A binder at this site has to satisfy opposite charges on one small surface. The target, UPF0235 protein SAMN05444272_3700, presents lysines on helices, aspartates on a loop, and an uncharged glycine-leucine-proline turn. Covering such a surface strips water from polar groups, which then need new partners.

Target sequence: MSGAAKPWRLSGDDILIDVRLTPKAAKDGVDGLEILSDGRPVLKARVRAVPEKGAANKALTQLMAKTLGLPKSAVALDSGSTSRLKTLRIANPDADTQAQLDALCAEPSS

Starting nanobody (VHH) sequence: QVQLVESGGGLVQAGGSLRLSCAASGSIEDIYRMGWYRQAPGKQRELVAAIYYNDRIVYADSVKGRFTLSRDNAKNTVYLQMNSLKPEDTAVYYCNVVSDESYWGQGTQVTVSS

Predicted starting complex, target first:
Amino acid sequence: MSGAAKPWRLSGDDILIDVRLTPKAAKDGVDGLEILSDGRPVLKARVRAVPEKGAANKALTQLMAKTLGLPKSAVALDSGSTSRLKTLRIANPDADTQAQLDALCAEPSS
Amino acid sequence: QVQLVESGGGLVQAGGSLRLSCAASGSIEDIYRMGWYRQAPGKQRELVAAIYYNDRIVYADSVKGRFTLSRDNAKNTVYLQMNSLKPEDTAVYYCNVVSDESYWGQGTQVTVSS
Repeated sequence: MSGAAKPWRLSGDDILIDVRLTPKAAKDGVDGLEILSDGRPVLKARVRAVPEKGAANKALTQLMAKTLGLPKSAVALDSGSTSRLKTLRIANPDADTQAQLDALCAEPSS
Repeated sequence: QVQLVESGGGLVQAGGSLRLSCAASGSIEDIYRMGWYRQAPGKQRELVAAIYYNDRIVYADSVKGRFTLSRDNAKNTVYLQMNSLKPEDTAVYYCNVVSDESYWGQGTQVTVSS
């Protein structure tokens, strides 16, 4: 994907990532790029946690940190607390974080 | 809360080998990533090699084929076998462990002479 279809963007020194979350899944996992019907790119993610009292949101931020090899404190929910379409913020990304995100998007999600 | 013990650095001639180790101890939750960074004088710190919780390993292009990262999960220890060393590998090597936070070792000097 050259240029236009990235689910992530820079915000100052931070990275913002748009994610579509499926709670109550059989497994936690980041499932690659999806283009929504309105054209917006998102990463798909699944968590086992139920969508109640912030449990799914916490599970999502931890899943993303683990997937990217970042400390738990580096990933937070930026928006979408009651929505399955969410934006995560990465503070203090690693030098290789962008390359890892690009790899997640380029994965043959087929 | 987490303590890192690094060993194995030193002086070696070009073409030689060294093996670095880093043992993590203390109050450790799940480790997401372990590995090594290095910093030469006047340069930015760079990733050398890292192993993720799912055993995926990444290497810097400059060390691929010469360096091998491995892990002993029972000891929470990561090893870096450095073969075919070159003068440009001279740097301070830092162990890095990522879990609840990012933890760094004090660094160990590797010096490769011609």

All structures and changes in binding here are computed, not measured. Numbering runs sequentially along each chain rather than following an antibody scheme, and residues belong to the binder unless marked as the target's.

Initially, Tyr32 in CDR1 rests against target Ala65, Lys66 and Lys72, while Arg33 forms salt bridges with target Asp94 and Asp96. CDR2 contributes Tyr52, Tyr53 and Arg56. In CDR3, Val98 covers the turn, and Asp100 shares a backbone hydrogen bond with target Lys72. This design is the first running best.

## Candidate 1

Following p.Tyr32Leu, p.Asp100His and p.Glu101Gln, predicted affinity decreases sharply relative to the running best. No reliable pose emerges, so the new contacts are unknown. Losing the ring that lies against target Ala65, Lys66 and Lys72 is a plausible cause, but the same candidate also removes acidic groups near that last lysine.

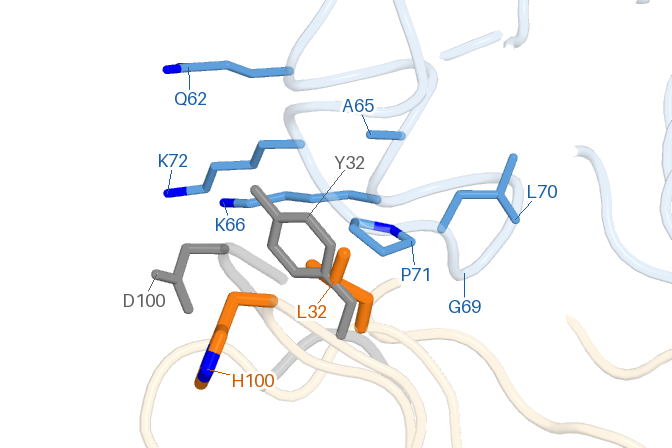
Substitutions p.Tyr32Leu and p.Asp100His near target Ala65, Lys66 and Lys72, with old side chains gray, new ones orange and target residues blue. In every panel, a dashed line is a polar contact in that particular model; the text follows the consensus of the predictions, so the two can differ.

## Candidate 2

When it comes to p.Tyr52Asp, p.Tyr53Phe and p.Glu101Thr, modelled binding stays about where it was. Asp52 gives up the tyrosine's contacts with target Leu68, Gly69 and Gln100, while Phe53 still meets target Lys66. Arg33 loses its salt bridge to target Asp94, but Arg56 gains one to target Glu107, perhaps compensating. The substitutions are not kept.

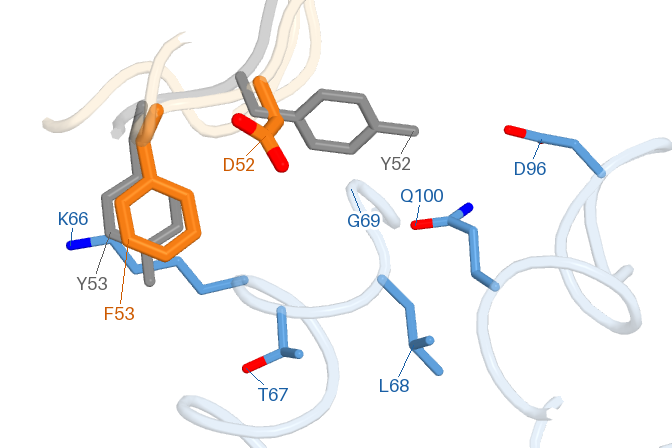
Substitutions p.Tyr52Asp and p.Tyr53Phe beside target Lys66, Gly69 and Gln100.

## Candidate 3

For predicted binding, p.Tyr32Lys with p.Arg56Lys is strongly detrimental. The binder cannot be placed with confidence. Lys32 would bring positive charge toward target Lys66 and Lys72, and Lys56 may not reproduce the arginine's hydrogen bond to target Gln100.

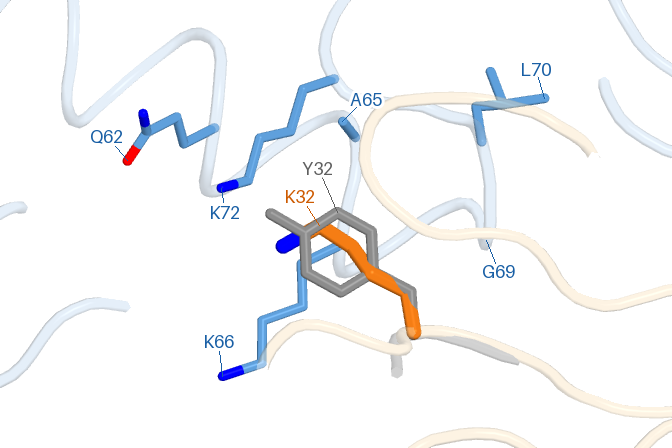
Substitution p.Tyr32Lys, overlaid on the earlier pose, near target Lys66 and Lys72.

## Candidate 4

Computed affinity decreases following p.Glu29Gln, p.Tyr53Trp and p.Glu101Asp. Trp53 leans on target Lys66 as the tyrosine does, position 29 has no lasting contact either way, and Asp101 only grazes target Pro71. These contacts do not explain the decline.

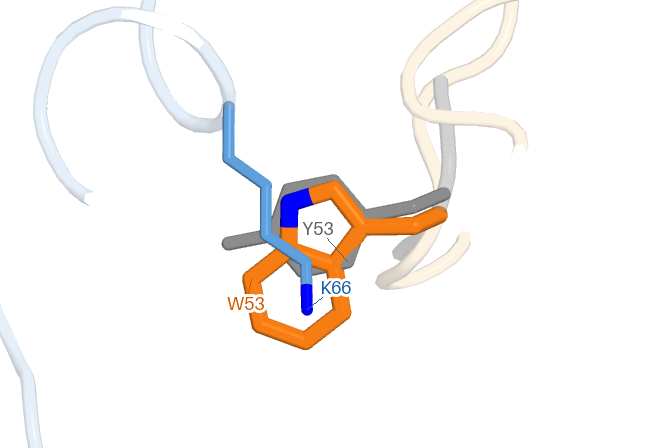
Substitution p.Tyr53Trp beside target Lys66.

## Candidate 5

With p.Tyr53Arg and p.Ser102Gly, predicted binding gets much worse. No dependable pose is found. Arginine replaces a ring that rests on target Lys66, so charge repulsion is a reasonable suspect, although glycine could also loosen CDR3 near target Pro71.

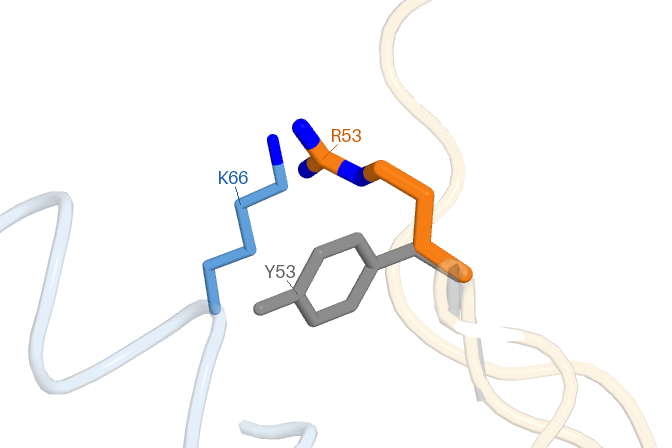
Substitution p.Tyr53Arg, overlaid on the earlier pose, beside target Lys66.

## Candidate 6

For modelled binding, p.Tyr53Phe with p.Ser99Thr is beneficial. Phe53 keeps the contact with target Lys66, which evidently needs no hydroxyl, and Thr99, like serine, merely brushes target Leu70, Pro71 and Lys72.

The gains appear elsewhere. Asp30 forms a salt bridge with target Lys66, Tyr52 hydrogen-bonds to target Asp96, and Asp100 settles against target Lys72 as Tyr32 leaves it. This suggests a subtle repositioning of the loops, attributable to neither substitution alone. Both enter the running best.

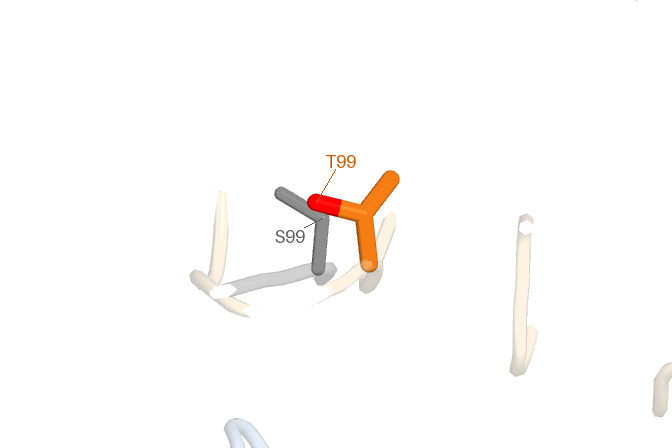
Substitution p.Ser99Thr, with no target residue close enough to draw.

## Candidate 7

Against the new running best, predicted affinity decreases following p.Tyr52Asp and p.Ser102Tyr. Position 52 loses its packing against target Gly69 and Gln100 and its hydrogen bond to target Asp96, which an aspartate might repel. Tyr102 keeps the serine's contact with target Pro71, and Tyr32 returns to target Lys72, apparently without making up the difference.

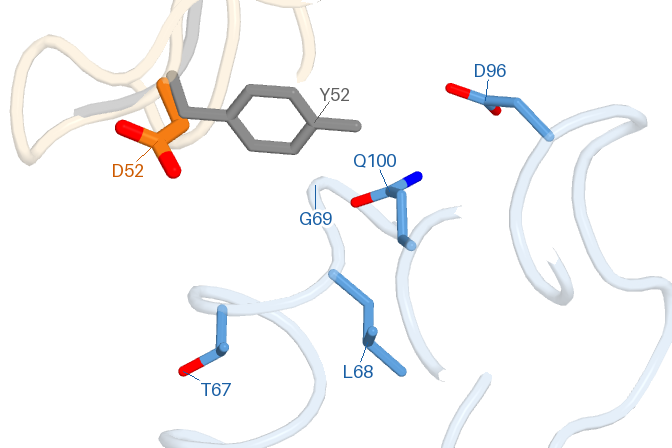
Substitution p.Tyr52Asp near target Gly69, Asp96 and Gln100.

## Candidate 8

When it comes to p.Arg33Trp, p.Tyr52Asn and p.Arg56Gln, computed binding gets far worse. The complex has no trustworthy pose. In the running best, Arg33 pairs with target Asp94 and Asp96, and Arg56 with target Glu107. Removing both charges probably hurts, and the effect of Asn52 cannot be separated out.

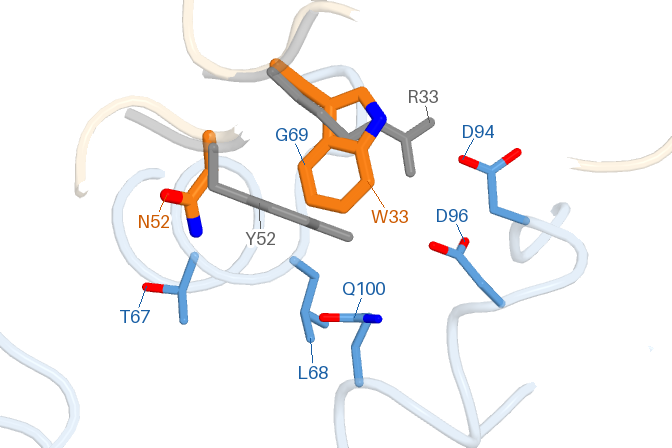
Substitutions p.Tyr52Asn and p.Arg33Trp, overlaid on the earlier pose, near target Asp94, Asp96 and Gln100.

## Candidate 9

The pair p.Arg56Ser and p.Asp100Ile is highly detrimental to predicted binding. Its pose is uncertain. Serine is uncharged and probably too short to replace the arginine's links to target Gln100 and Glu107. Isoleucine could preserve the backbone bond to target Lys72, but offers that lysine no countercharge.

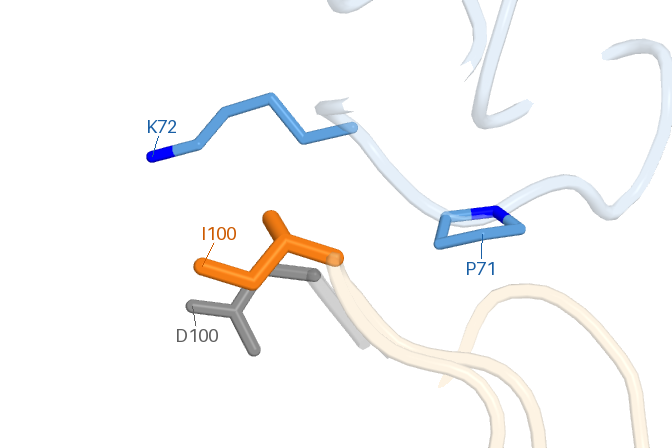
Substitution p.Asp100Ile, overlaid on the earlier pose, beside target Pro71 and Lys72.

## Candidate 10

Modelled affinity falls steeply following p.Arg33Gln, p.Val98Arg and p.Thr99Trp. Without a reliable pose, several explanations remain open. Glutamine cannot form salt bridges with the target aspartates, Arg98 puts a charge where valine covers target Gly69, Leu70 and Pro71, and Trp99 adds considerable bulk next door.

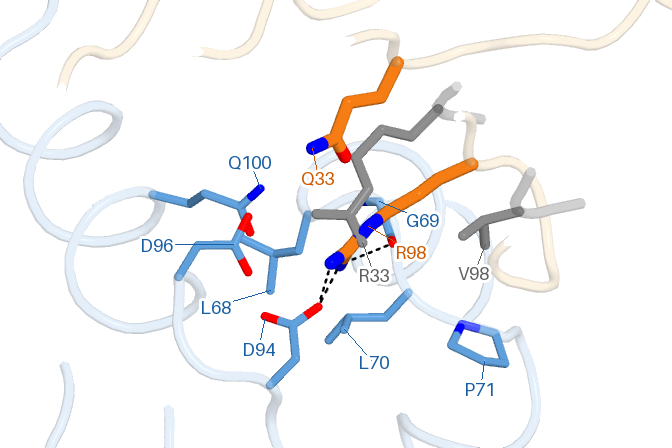
Substitutions p.Val98Arg and p.Arg33Gln with target Leu70, Pro71, Asp94 and Asp96.

## Candidate 11

With p.Tyr32Phe, p.Tyr52Lys and p.Arg56Lys, binding is predicted to get much worse. No convincing placement results. The changes at 32 and 56 look conservative, yet they remove a hydroxyl and a guanidinium group, both useful for hydrogen bonding. Lys52 also lacks the ring that meets target Gly69 and Gln100. Any of these could matter.

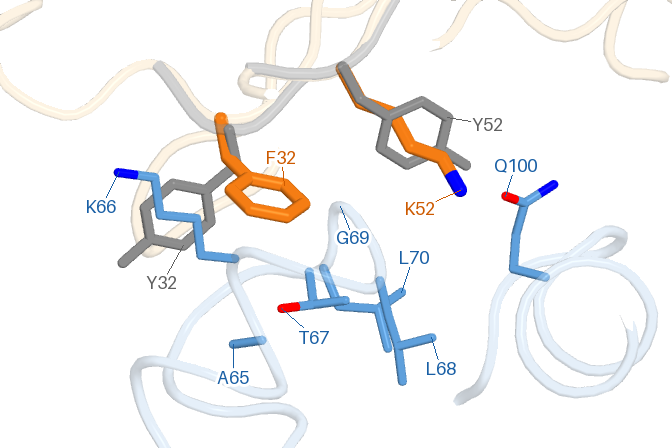
Substitutions p.Tyr52Lys and p.Tyr32Phe, overlaid on the earlier pose, near target Ala65, Lys66, Gly69 and Gln100.

## Candidate 12

For computed binding, p.Tyr52Ala with p.Phe53Thr is severely detrimental. Ala52 only skims target Thr67, abandoning target Gly69, Asp96 and Gln100. Thr53 still touches target Lys66, though with a smaller side chain. Arg56 picks up target Ala103, while Ser102 loses target Pro71. Removing neighbouring rings probably leaves CDR2 fitting poorly.

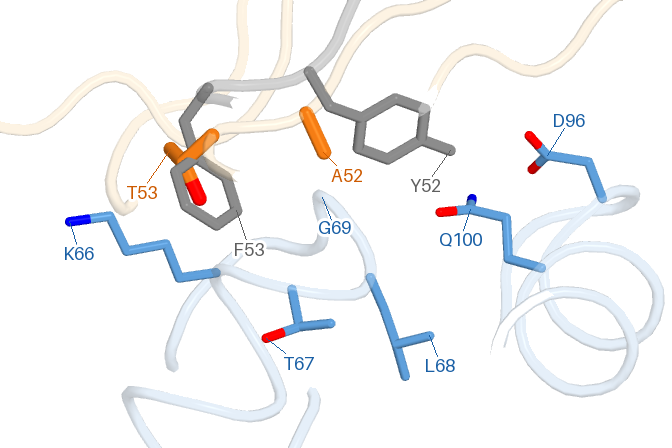
Substitutions p.Tyr52Ala and p.Phe53Thr near target Lys66, Thr67 and Gln100.

## Candidate 13

Following p.Phe53Val, p.Thr99Ala and p.Asp100Val, expected affinity decreases. Val53 still meets target Lys66, Ala99 remains marginal, and Val100 keeps both the packing and the backbone bond at target Lys72. Asp30, however, loses its salt bridge to target Lys66. Poorer charge pairing around the target lysines may contribute, as may the missing ring.

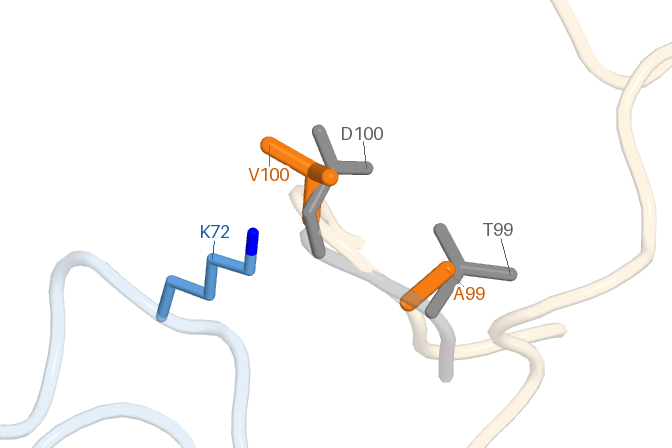
Substitutions p.Asp100Val and p.Thr99Ala beside target Lys72.

## Candidate 14

When it comes to p.Val58Ala and p.Asp100Glu, predicted binding gets better. Glu100 retains the aspartate's contacts with target Lys72 and carries the same charge on a longer arm. Ala58 stays lightly in touch with target Asp96 but not target Gln100, and Arg56 gains a salt bridge to that aspartate. Extra reach at 100 or extra room at 58 could be responsible. Both substitutions are carried forward.

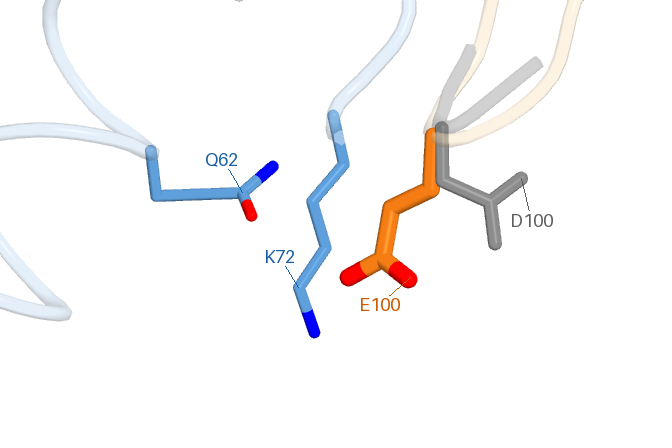
Substitution p.Asp100Glu with target Gln62 and Lys72.

## Candidate 15

For modelled binding, the combination of p.Met34Ala, p.Tyr52Asn and p.Asn54Asp is beneficial. Asn52 trades the tyrosine's broad packing and its bond to target Asp96 for a hydrogen bond to target Gln100. Positions 34 and 54 make no stable target contact before or after.

Around them, Arg33 regains its salt bridge to target Asp96, Arg56 leaves that residue and bonds to the backbone of target Thr67, and framework Tyr37 meets target Asp94. A compact, neutral amide may permit this rearrangement, though the other substitutions could act indirectly. All three join the running best.

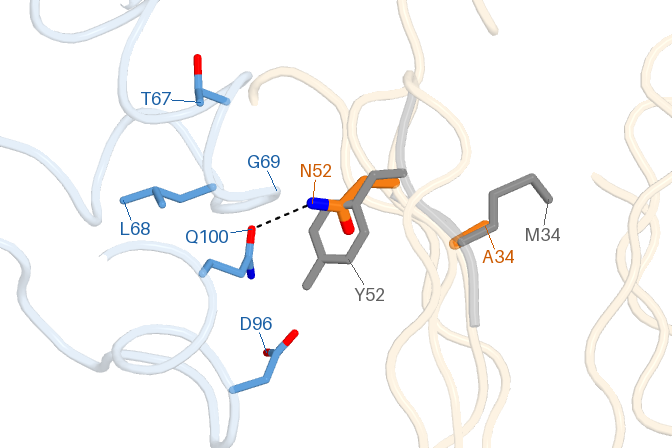
Substitutions p.Tyr52Asn and p.Met34Ala with target Thr67, Asp96 and Gln100.

## Candidate 16

Predicted affinity decreases greatly following p.Arg33Leu and p.Glu101Val. The binder adopts a different pose, with Leu33 against target Gln100, Ala103 and Leu104, and the faint contact at position 101 moving from target Pro71 to target Gly69. The salt bridges from position 33 to target Asp94 and Asp96 are gone, suggesting that they help set the binder's orientation.

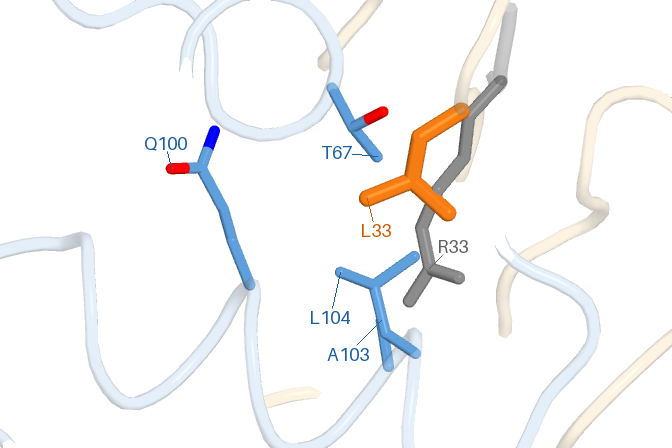
Substitution p.Arg33Leu, with the old binder overlaid on the new pose, near target Gln100, Ala103 and Leu104.

## Candidate 17

With p.Tyr32Trp, p.Asn52Asp and p.Phe53Tyr, computed binding gets worse. Trp32 lies against target Gln62, Ala65 and Lys66 but lacks the tyrosine's hydrogen bond to that glutamine. Positions 52 and 56 both lose their bonds to target Gln100, while Tyr53 stays on target Lys66. The weakened hydrogen bonding is a likely explanation, and the running best stands.

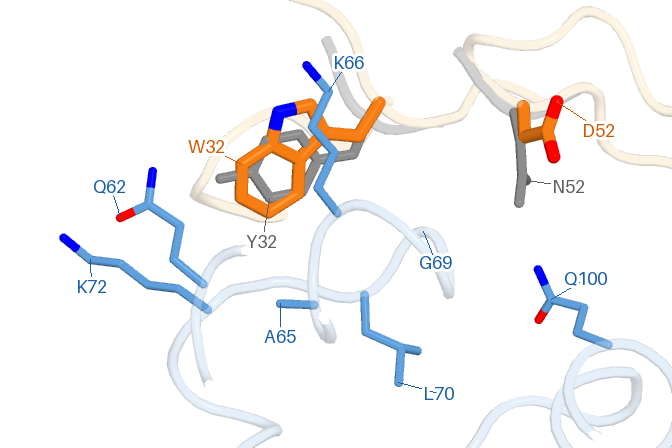
Substitutions p.Tyr32Trp and p.Asn52Asp near target Gln62, Lys66 and Gln100.

## What this target wants

The overall best is candidate 15, which carries p.Met34Ala, p.Tyr52Asn, p.Tyr53Phe, p.Asn54Asp, p.Val58Ala, p.Ser99Thr and p.Asp100Glu. It is predicted to bind far better than the starting design, through a confidently modelled interface.

Final sequence: QVQLVESGGGLVQAGGSLRLSCAASGSIEDIYRAGWYRQAPGKQRELVAAINFDDRIAYADSVKGRFTLSRDNAKNTVYLQMNSLKPEDTAVYYCNVVTEESYWGQGTQVTVSS

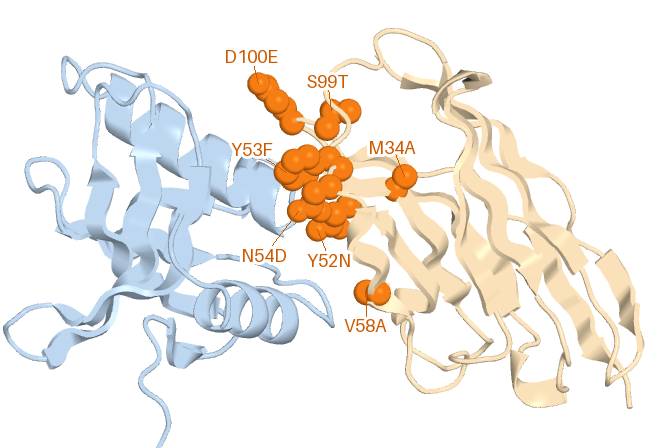
The whole final complex, with the target pale blue, the binder pale orange and side chains that differ from the start as orange spheres.

Because substitutions come in groups, preferences at single positions remain inferences. The predictions favor matching charge patch by patch: Arg33 against target Asp94 and Asp96, Asp30 against target Lys66, and an acid at position 100 beside target Lys72. In the final model, Glu100 holds that lysine's backbone and also hydrogen-bonds to target Gln62.

They also favor Tyr32 and Phe53 along the helix bearing target Lys66, and compact, nonpolar Val98 over target Leu70 and Pro71, with Ser102 alongside. Neutral Asn52 and long Arg56 supply hydrogen bonds to target Gln100, while Tyr37, Leu47 and small Ala58 cover the target's acidic loop.

The predictions argue against replacing Tyr32, Arg33 or Arg56, even with similar residues, and against positive charge at 32, 52, 53 or 98. Aspartate at 52 appears only in candidates that tie or lose. If that position shrinks, the favored arrangement is a neutral side chain that can still hydrogen-bond, with the phenylalanine ring kept beside it.